The target is a CopY family transcriptional repressor from Gammaproteobacteria.

Target sequence: MKLGELEKLLLNYLWRVKIANAKQAHLHFEKIRGGTLNTIQSTLDRLYKKGLLSRKKCSHAFAYSPAIERKELLGSLITDITQELAKNDSEAVLEAFVDISSQLDPLSLQRLEDLIASRKNEIIKKDD

Starting nanobody (VHH), numbered sequentially along the chain: EVQLVESGGGLVQAGGSLRLSCVASGINIDGALMAWYRQPPGNERDWVATIIDTLKTYADSVKGRFTVSRDNAKNTLYLQMNSLEPEDTATYYCWDNDADIWGQGTLVTVSS

The two are predicted to dock like this:
Amino acid sequence: MKLGELEKLLLNYLWRVKIANAKQAHLHFEKIRGGTLNTIQSTLDRLYKKGLLSRKKCSHAFAYSPAIERKELLGSLITDITQELAKNDSEAVLEAFVDISSQLDPLSLQRLEDLIASRKNEIIKKDD
Amino acid sequence: EVQLVESGGGLVQAGGSLRLSCVASGINIDGALMAWYRQPPGNERDWVATIIDTLKTYADSVKGRFTVSRDNAKNTLYLQMNSLEPEDTATYYCWDNDADIWGQGTLVTVSS
């Protein structure tokens, strides 16, 4: 799945505000990057057709909401890459995340370790 | 000048209720996309509710307990919070999409 620059910006915006129509999205992005309402509307429609947004009729326009959360989209993209390149080798995927984290900075690796510890504590807590 | 001012926070016992207000000045909130967020102590700001025209949506953790509404005549956004839990303890902020501004926040503390 390929996402254009404005598609990514609109997804990030909608993950933050949770629901918006094209007019409100345009008002937000007009101040930041300019552009037309027609461009925003067509981009929202493309995201809807890709299954990344849902929509409902509200007054005189569609209101769009995320159909998939950020974490779910990332998981789907990783799964696609794993199936195409790593043949569902989950160990290779985990090694790549660790390697990338250690290359970025030491704090990124520590944050990953903290996240793992937090998830283990949640599991232990539920078993109690 | 464009300004959002939250009020109505305070200390409340678990199971209690509070109504937060967000008074807007310098902008008209009629039909606008506005939202409530909250920042628990030591944590990042989390989304609570969004209102656009008459359409409302809520975070799962507050569905059925919180209600967002607006009074266009008073240019004020409300958050009615019922059945409060200690996990609802946070500073609550209102945000306006058109002006891209935040209020100063109002603290809600829910004791057990």

All structures and binding effects described here are model predictions, and experiments might show something different.

The first mutant, A32N in the binder's CDR1, scores above the starting design and becomes the parent. Both alanine and asparagine only graze target Q24, so the contacts do not explain the gain.

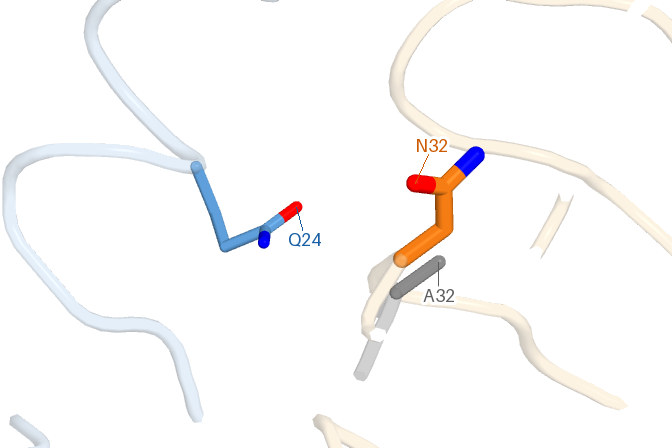
A32N beside target Q24, with the old side chain in gray, the new one in orange and target residues in blue. Only one of the repeated predictions is pictured each time, with dashes for its possible hydrogen bonds; the text counts only contacts that most of the models share.

T50Y, in CDR2, has far lower predicted affinity than the parent. Binder T50 donates a hydrogen bond to the backbone of target V17 and rests against I19, whereas the mutant cannot be placed reliably. Tyrosine is probably too long for a site so close to the target's main chain.

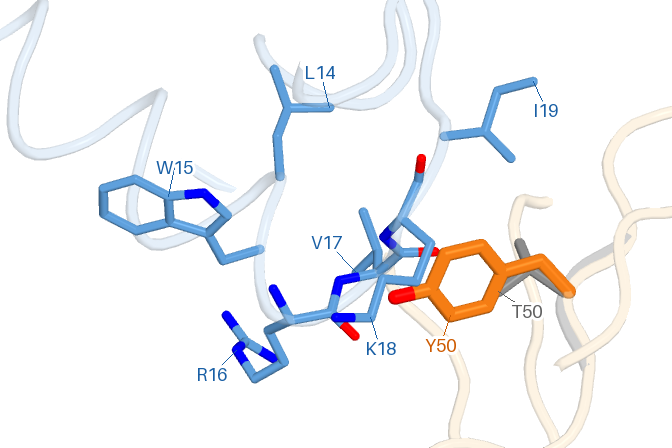
T50Y overlaid on the parent's pose, with target L14, W15, R16, V17, K18 and I19.

With A99W in CDR3, the modelled interaction gets weaker, and alanine stays. The indole, like the methyl it replaces, hardly reaches target K31. Nearby, binder D98 gains contact with target L27 but loses its backbone hydrogen bond to K31, and binder L33 parts from V17. The added bulk may disturb its neighbours without finding a surface of its own.

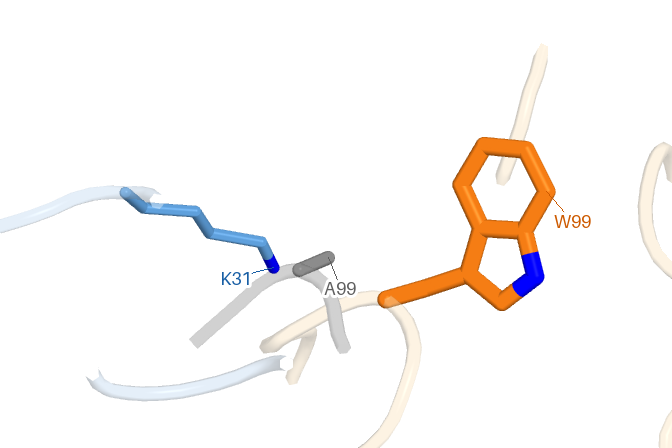
A99W with target K31.

The CDR1 mutation L33K is predicted to destabilize the complex greatly. The parent's leucine lies against target V17, A20 and Q24, and its backbone hydrogen-bonds to Q24. Lysine yields no dependable binding geometry, plausibly because a long, charged side chain fits this largely nonpolar patch poorly.

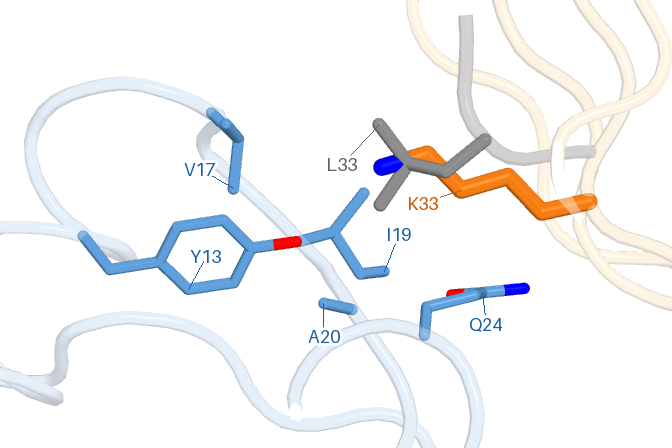
L33K with target Y13, V17, I19, A20 and Q24.

The double mutant L33I/D98G scores far below the parent, and its position on the target is uncertain. Isoleucine keeps residue 33 hydrophobic but branches closer to the backbone, which may spoil the fit against target V17, A20 and Q24. Glycine could loosen CDR3 where the D98 backbone bonds to target K31. Either or both may be responsible.

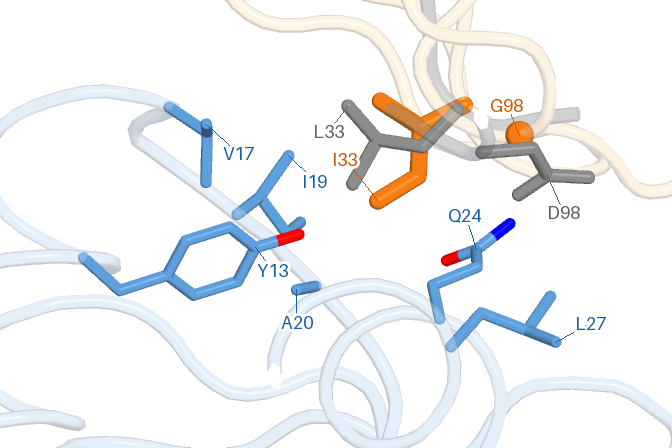
L33I and D98G with target Y13, V17, I19, A20, Q24 and L27.

I52F/K56T, both in CDR2, is superior by the score and becomes the parent. I52 touches target I19 and A20, while the phenyl ring extends over N21 and Q24 as well. Neither lysine nor threonine at binder position 56 makes a lasting contact. In CDR3, N97 gains a backbone hydrogen bond to target H28, and D98 meets L27. Broader coverage by F52 is a likely explanation, although the two mutations are not separated.

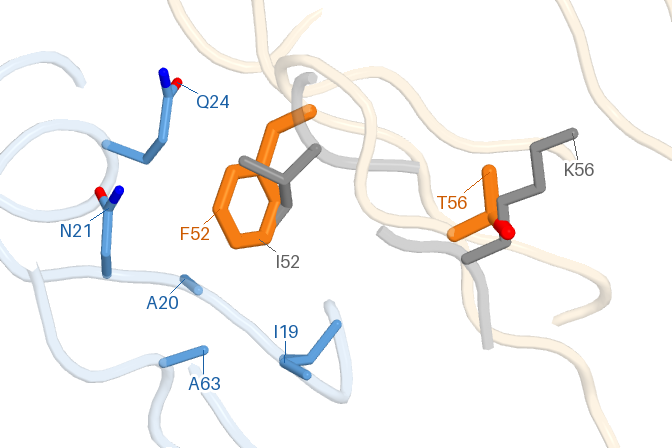
I52F and K56T with target I19, A20, N21, Q24 and A63.

Predicted affinity is much lower for F52Y/L55F, again in CDR2. Of the surface covered by F52, tyrosine retains only target Q24, losing I19, A20 and N21. F55 keeps the leucine's contact with target C58 but leaves I19, and binder W95 loses contact with R16. Both positions thus withdraw from I19, suggesting that covering this hydrophobic loop residue matters, though neither mutation can be blamed alone.

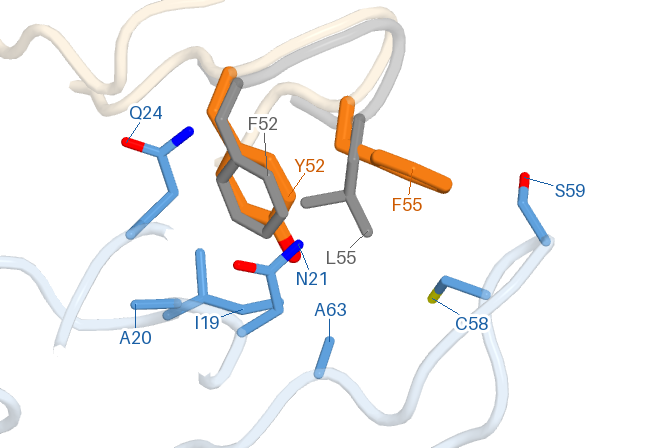
F52Y and L55F with target I19, A20, N21, Q24, C58, S59 and A63.

N97R, in CDR3, makes the modelled interaction far weaker. The asparagine sits against target Y13 and H28, hydrogen-bonding to Y13 and to the backbone of Q24, while its own backbone bonds to H28. The arginine mutant has no reliable pose. Its long, charged side chain probably cannot reproduce these short-range bonds.

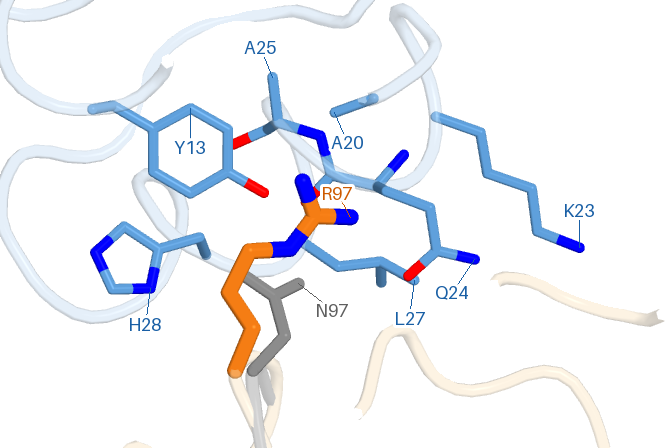
N97R overlaid on the parent's pose, with target Y13, A20, K23, Q24, A25, L27 and H28.

The CDR3 mutation D98F is predicted to stabilize the complex and is carried into the new parent. Both residues lie against target L27, and the backbone hydrogen bond to K31 disappears in the mutant. A phenyl ring is a more natural partner for leucine than a carboxylate, which may outweigh the lost bond.

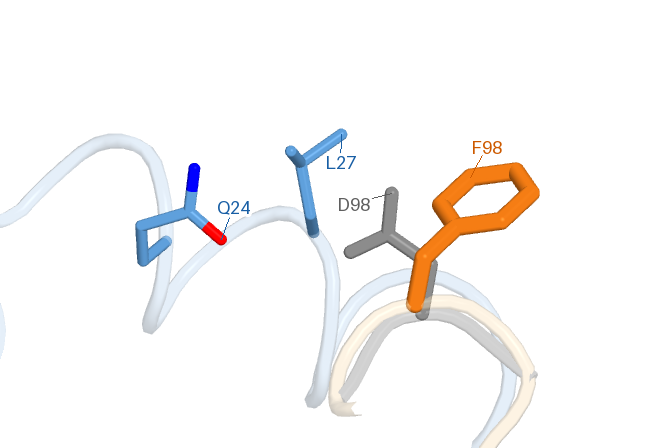
D98F with target Q24 and L27.

F52I/N97Y is far inferior by the score and gives no trustworthy pose. It removes both the ring covering target I19, A20, N21 and Q24 and the amide that, in this parent, hydrogen-bonds to Y13, Q24 and H28. Since the starting design accommodates I52, the bulky tyrosine is the likelier cause, but its effect is not isolated.

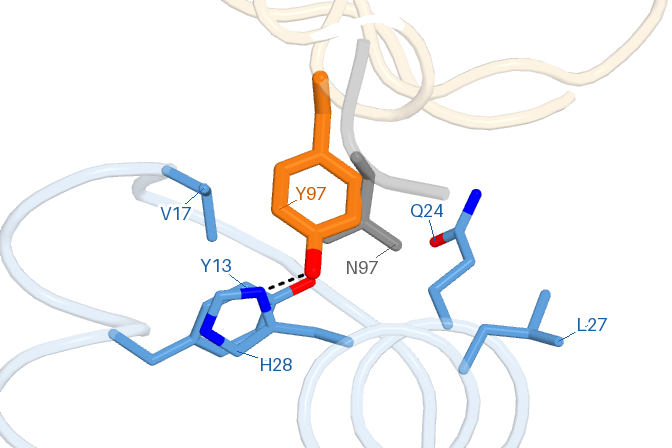
The N97Y mutation with target Y13, V17, Q24, L27 and H28.

For N97I, predicted affinity falls far below the parent's. The nanobody adopts a different pose, with I97 against target T82 and its backbone hydrogen-bonded to R119. Isoleucine is close to asparagine in size but has no polar side-chain atoms, so the shift suggests that the bonds to target Y13, Q24 and H28 help hold the original arrangement.

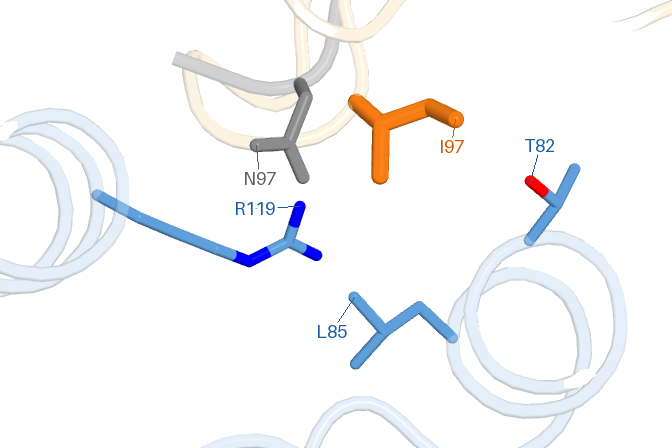
N97I with target T82, L85 and R119, the parent binder being overlaid on the mutant's pose.

L55Y/D100N, spanning CDR2 and CDR3, scores about level with the parent, which is retained. Y55 still touches target C58 and exchanges the leucine's contact with I19 for hydrogen bonds to S59, including its backbone. Binder residue 100 rests on target H28 as either aspartate or asparagine. The new polar bonds may offset the lost hydrophobic contact.

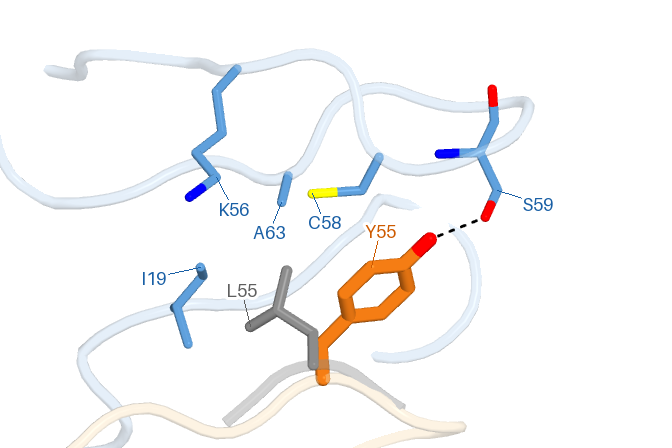
The L55Y mutation with target I19, K56, C58, S59 and A63.

F52L/N97D is predicted to be strongly destabilizing, and no convincing placement emerges. Leucine offers less surface than phenylalanine to the target loop at I19 to N21. Aspartate keeps the shape of asparagine but adds a charge and cannot donate a side-chain hydrogen bond to the target's Q24 backbone. This pair does not show how the cost is divided.

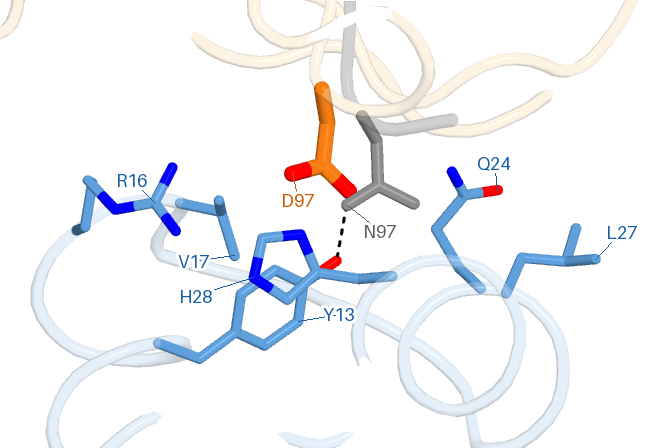
The N97D mutation with target Y13, R16, V17, Q24, L27 and H28.

The modelled interaction is much weaker with the CDR2 pair F52L/T57G. L52 keeps target A20, N21 and Q24 but loses I19, and G57 only brushes I19, where threonine packed. Binder T50 also leaves I19, while W95 loses its contact with target H28 and N97 its backbone bond to that residue. Together, the smaller side chains appear to uncover I19 and loosen the wider interface.

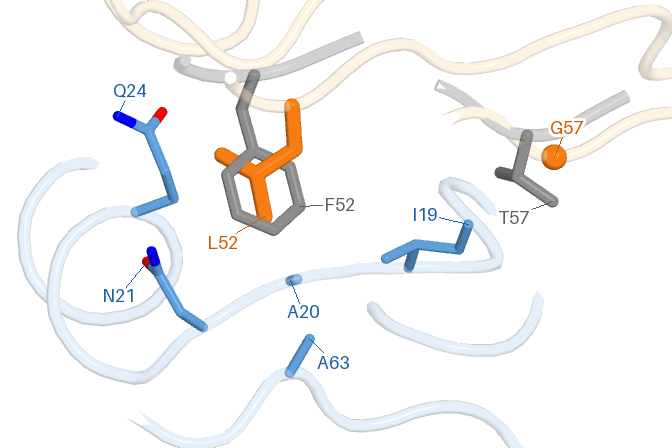
F52L and T57G with target I19, A20, N21, Q24 and A63.

L33F, in CDR1, scores far below the parent and cannot be positioned with confidence. The ring is hydrophobic but probably too large for the space that leucine fills among target V17, A20 and Q24. Taken with the lysine and isoleucine mutants, this suggests that the site selects for shape as well as nonpolar character.

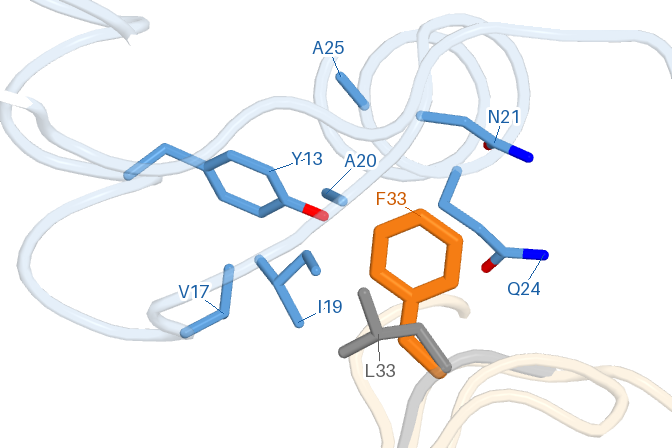
L33F overlaid on the parent's pose, with target Y13, V17, I19, A20, N21, Q24 and A25.

N97D on its own has much lower predicted affinity and no dependable pose. This mutation is therefore enough to produce the kind of loss seen with F52L/N97D. Because the side chain's size hardly changes, the likely cause is the missing donor or the new charge amid target Y13, Q24 and H28.

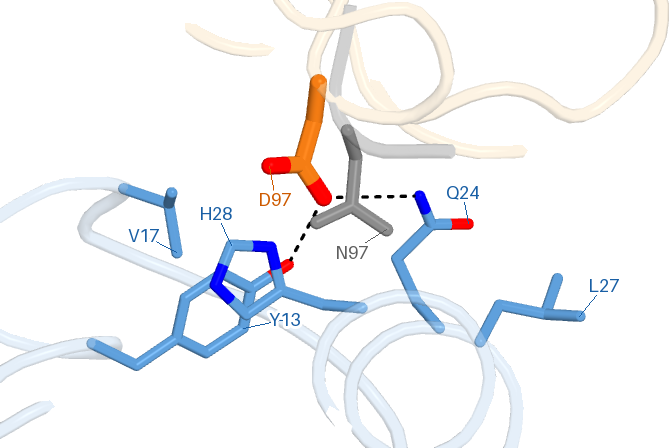
N97D with target Y13, V17, Q24, L27 and H28.

The best design overall carries A32N, I52F, K56T and D98F. It scores far above the starting nanobody, and its interface is predicted with moderate confidence.

Final sequence: EVQLVESGGGLVQAGGSLRLSCVASGINIDGNLMAWYRQPPGNERDWVATIFDTLTTYADSVKGRFTVSRDNAKNTLYLQMNSLEPEDTATYYCWDNFADIWGQGTLVTVSS

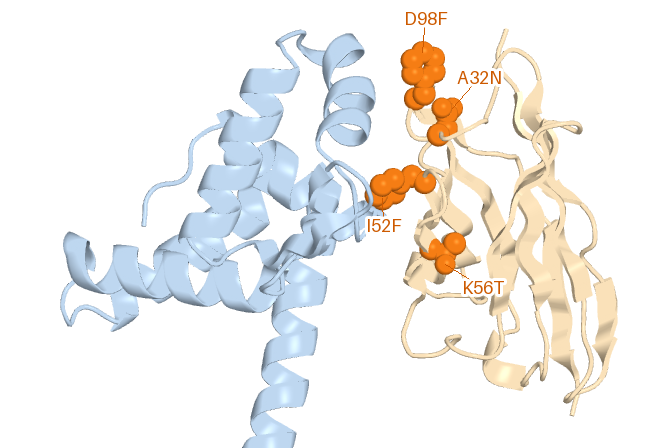
The whole final complex, with the target in pale blue, the binder in pale orange and side chains that differ from the start as orange spheres.

On this target, the predictions favor a binder that combines close nonpolar packing with a precise polar anchor. The anchor is asparagine at binder position 97, whose small, neutral amide bonds to the helical residues Y13, Q24 and H28. Position 33 favors leucine against target V17, A20 and Q24, and position 50 a small side chain such as threonine that can bond to the V17 backbone. Target I19 is best kept covered, here by T50, F52, L55 and T57, with the F52 ring also spanning A20, N21 and Q24. Phenylalanine at 98 suits target L27 better than aspartate does. Binder Y37, W47 and W95, never varied, add contacts along target R16 to K18, while positions 55 and 100 show some tolerance.

The predictions argue against charged, bulky or purely hydrophobic replacements at 97, lysine or phenylalanine at 33, large rings at 50 or 99, and combinations that pull several CDR2 side chains away from target I19.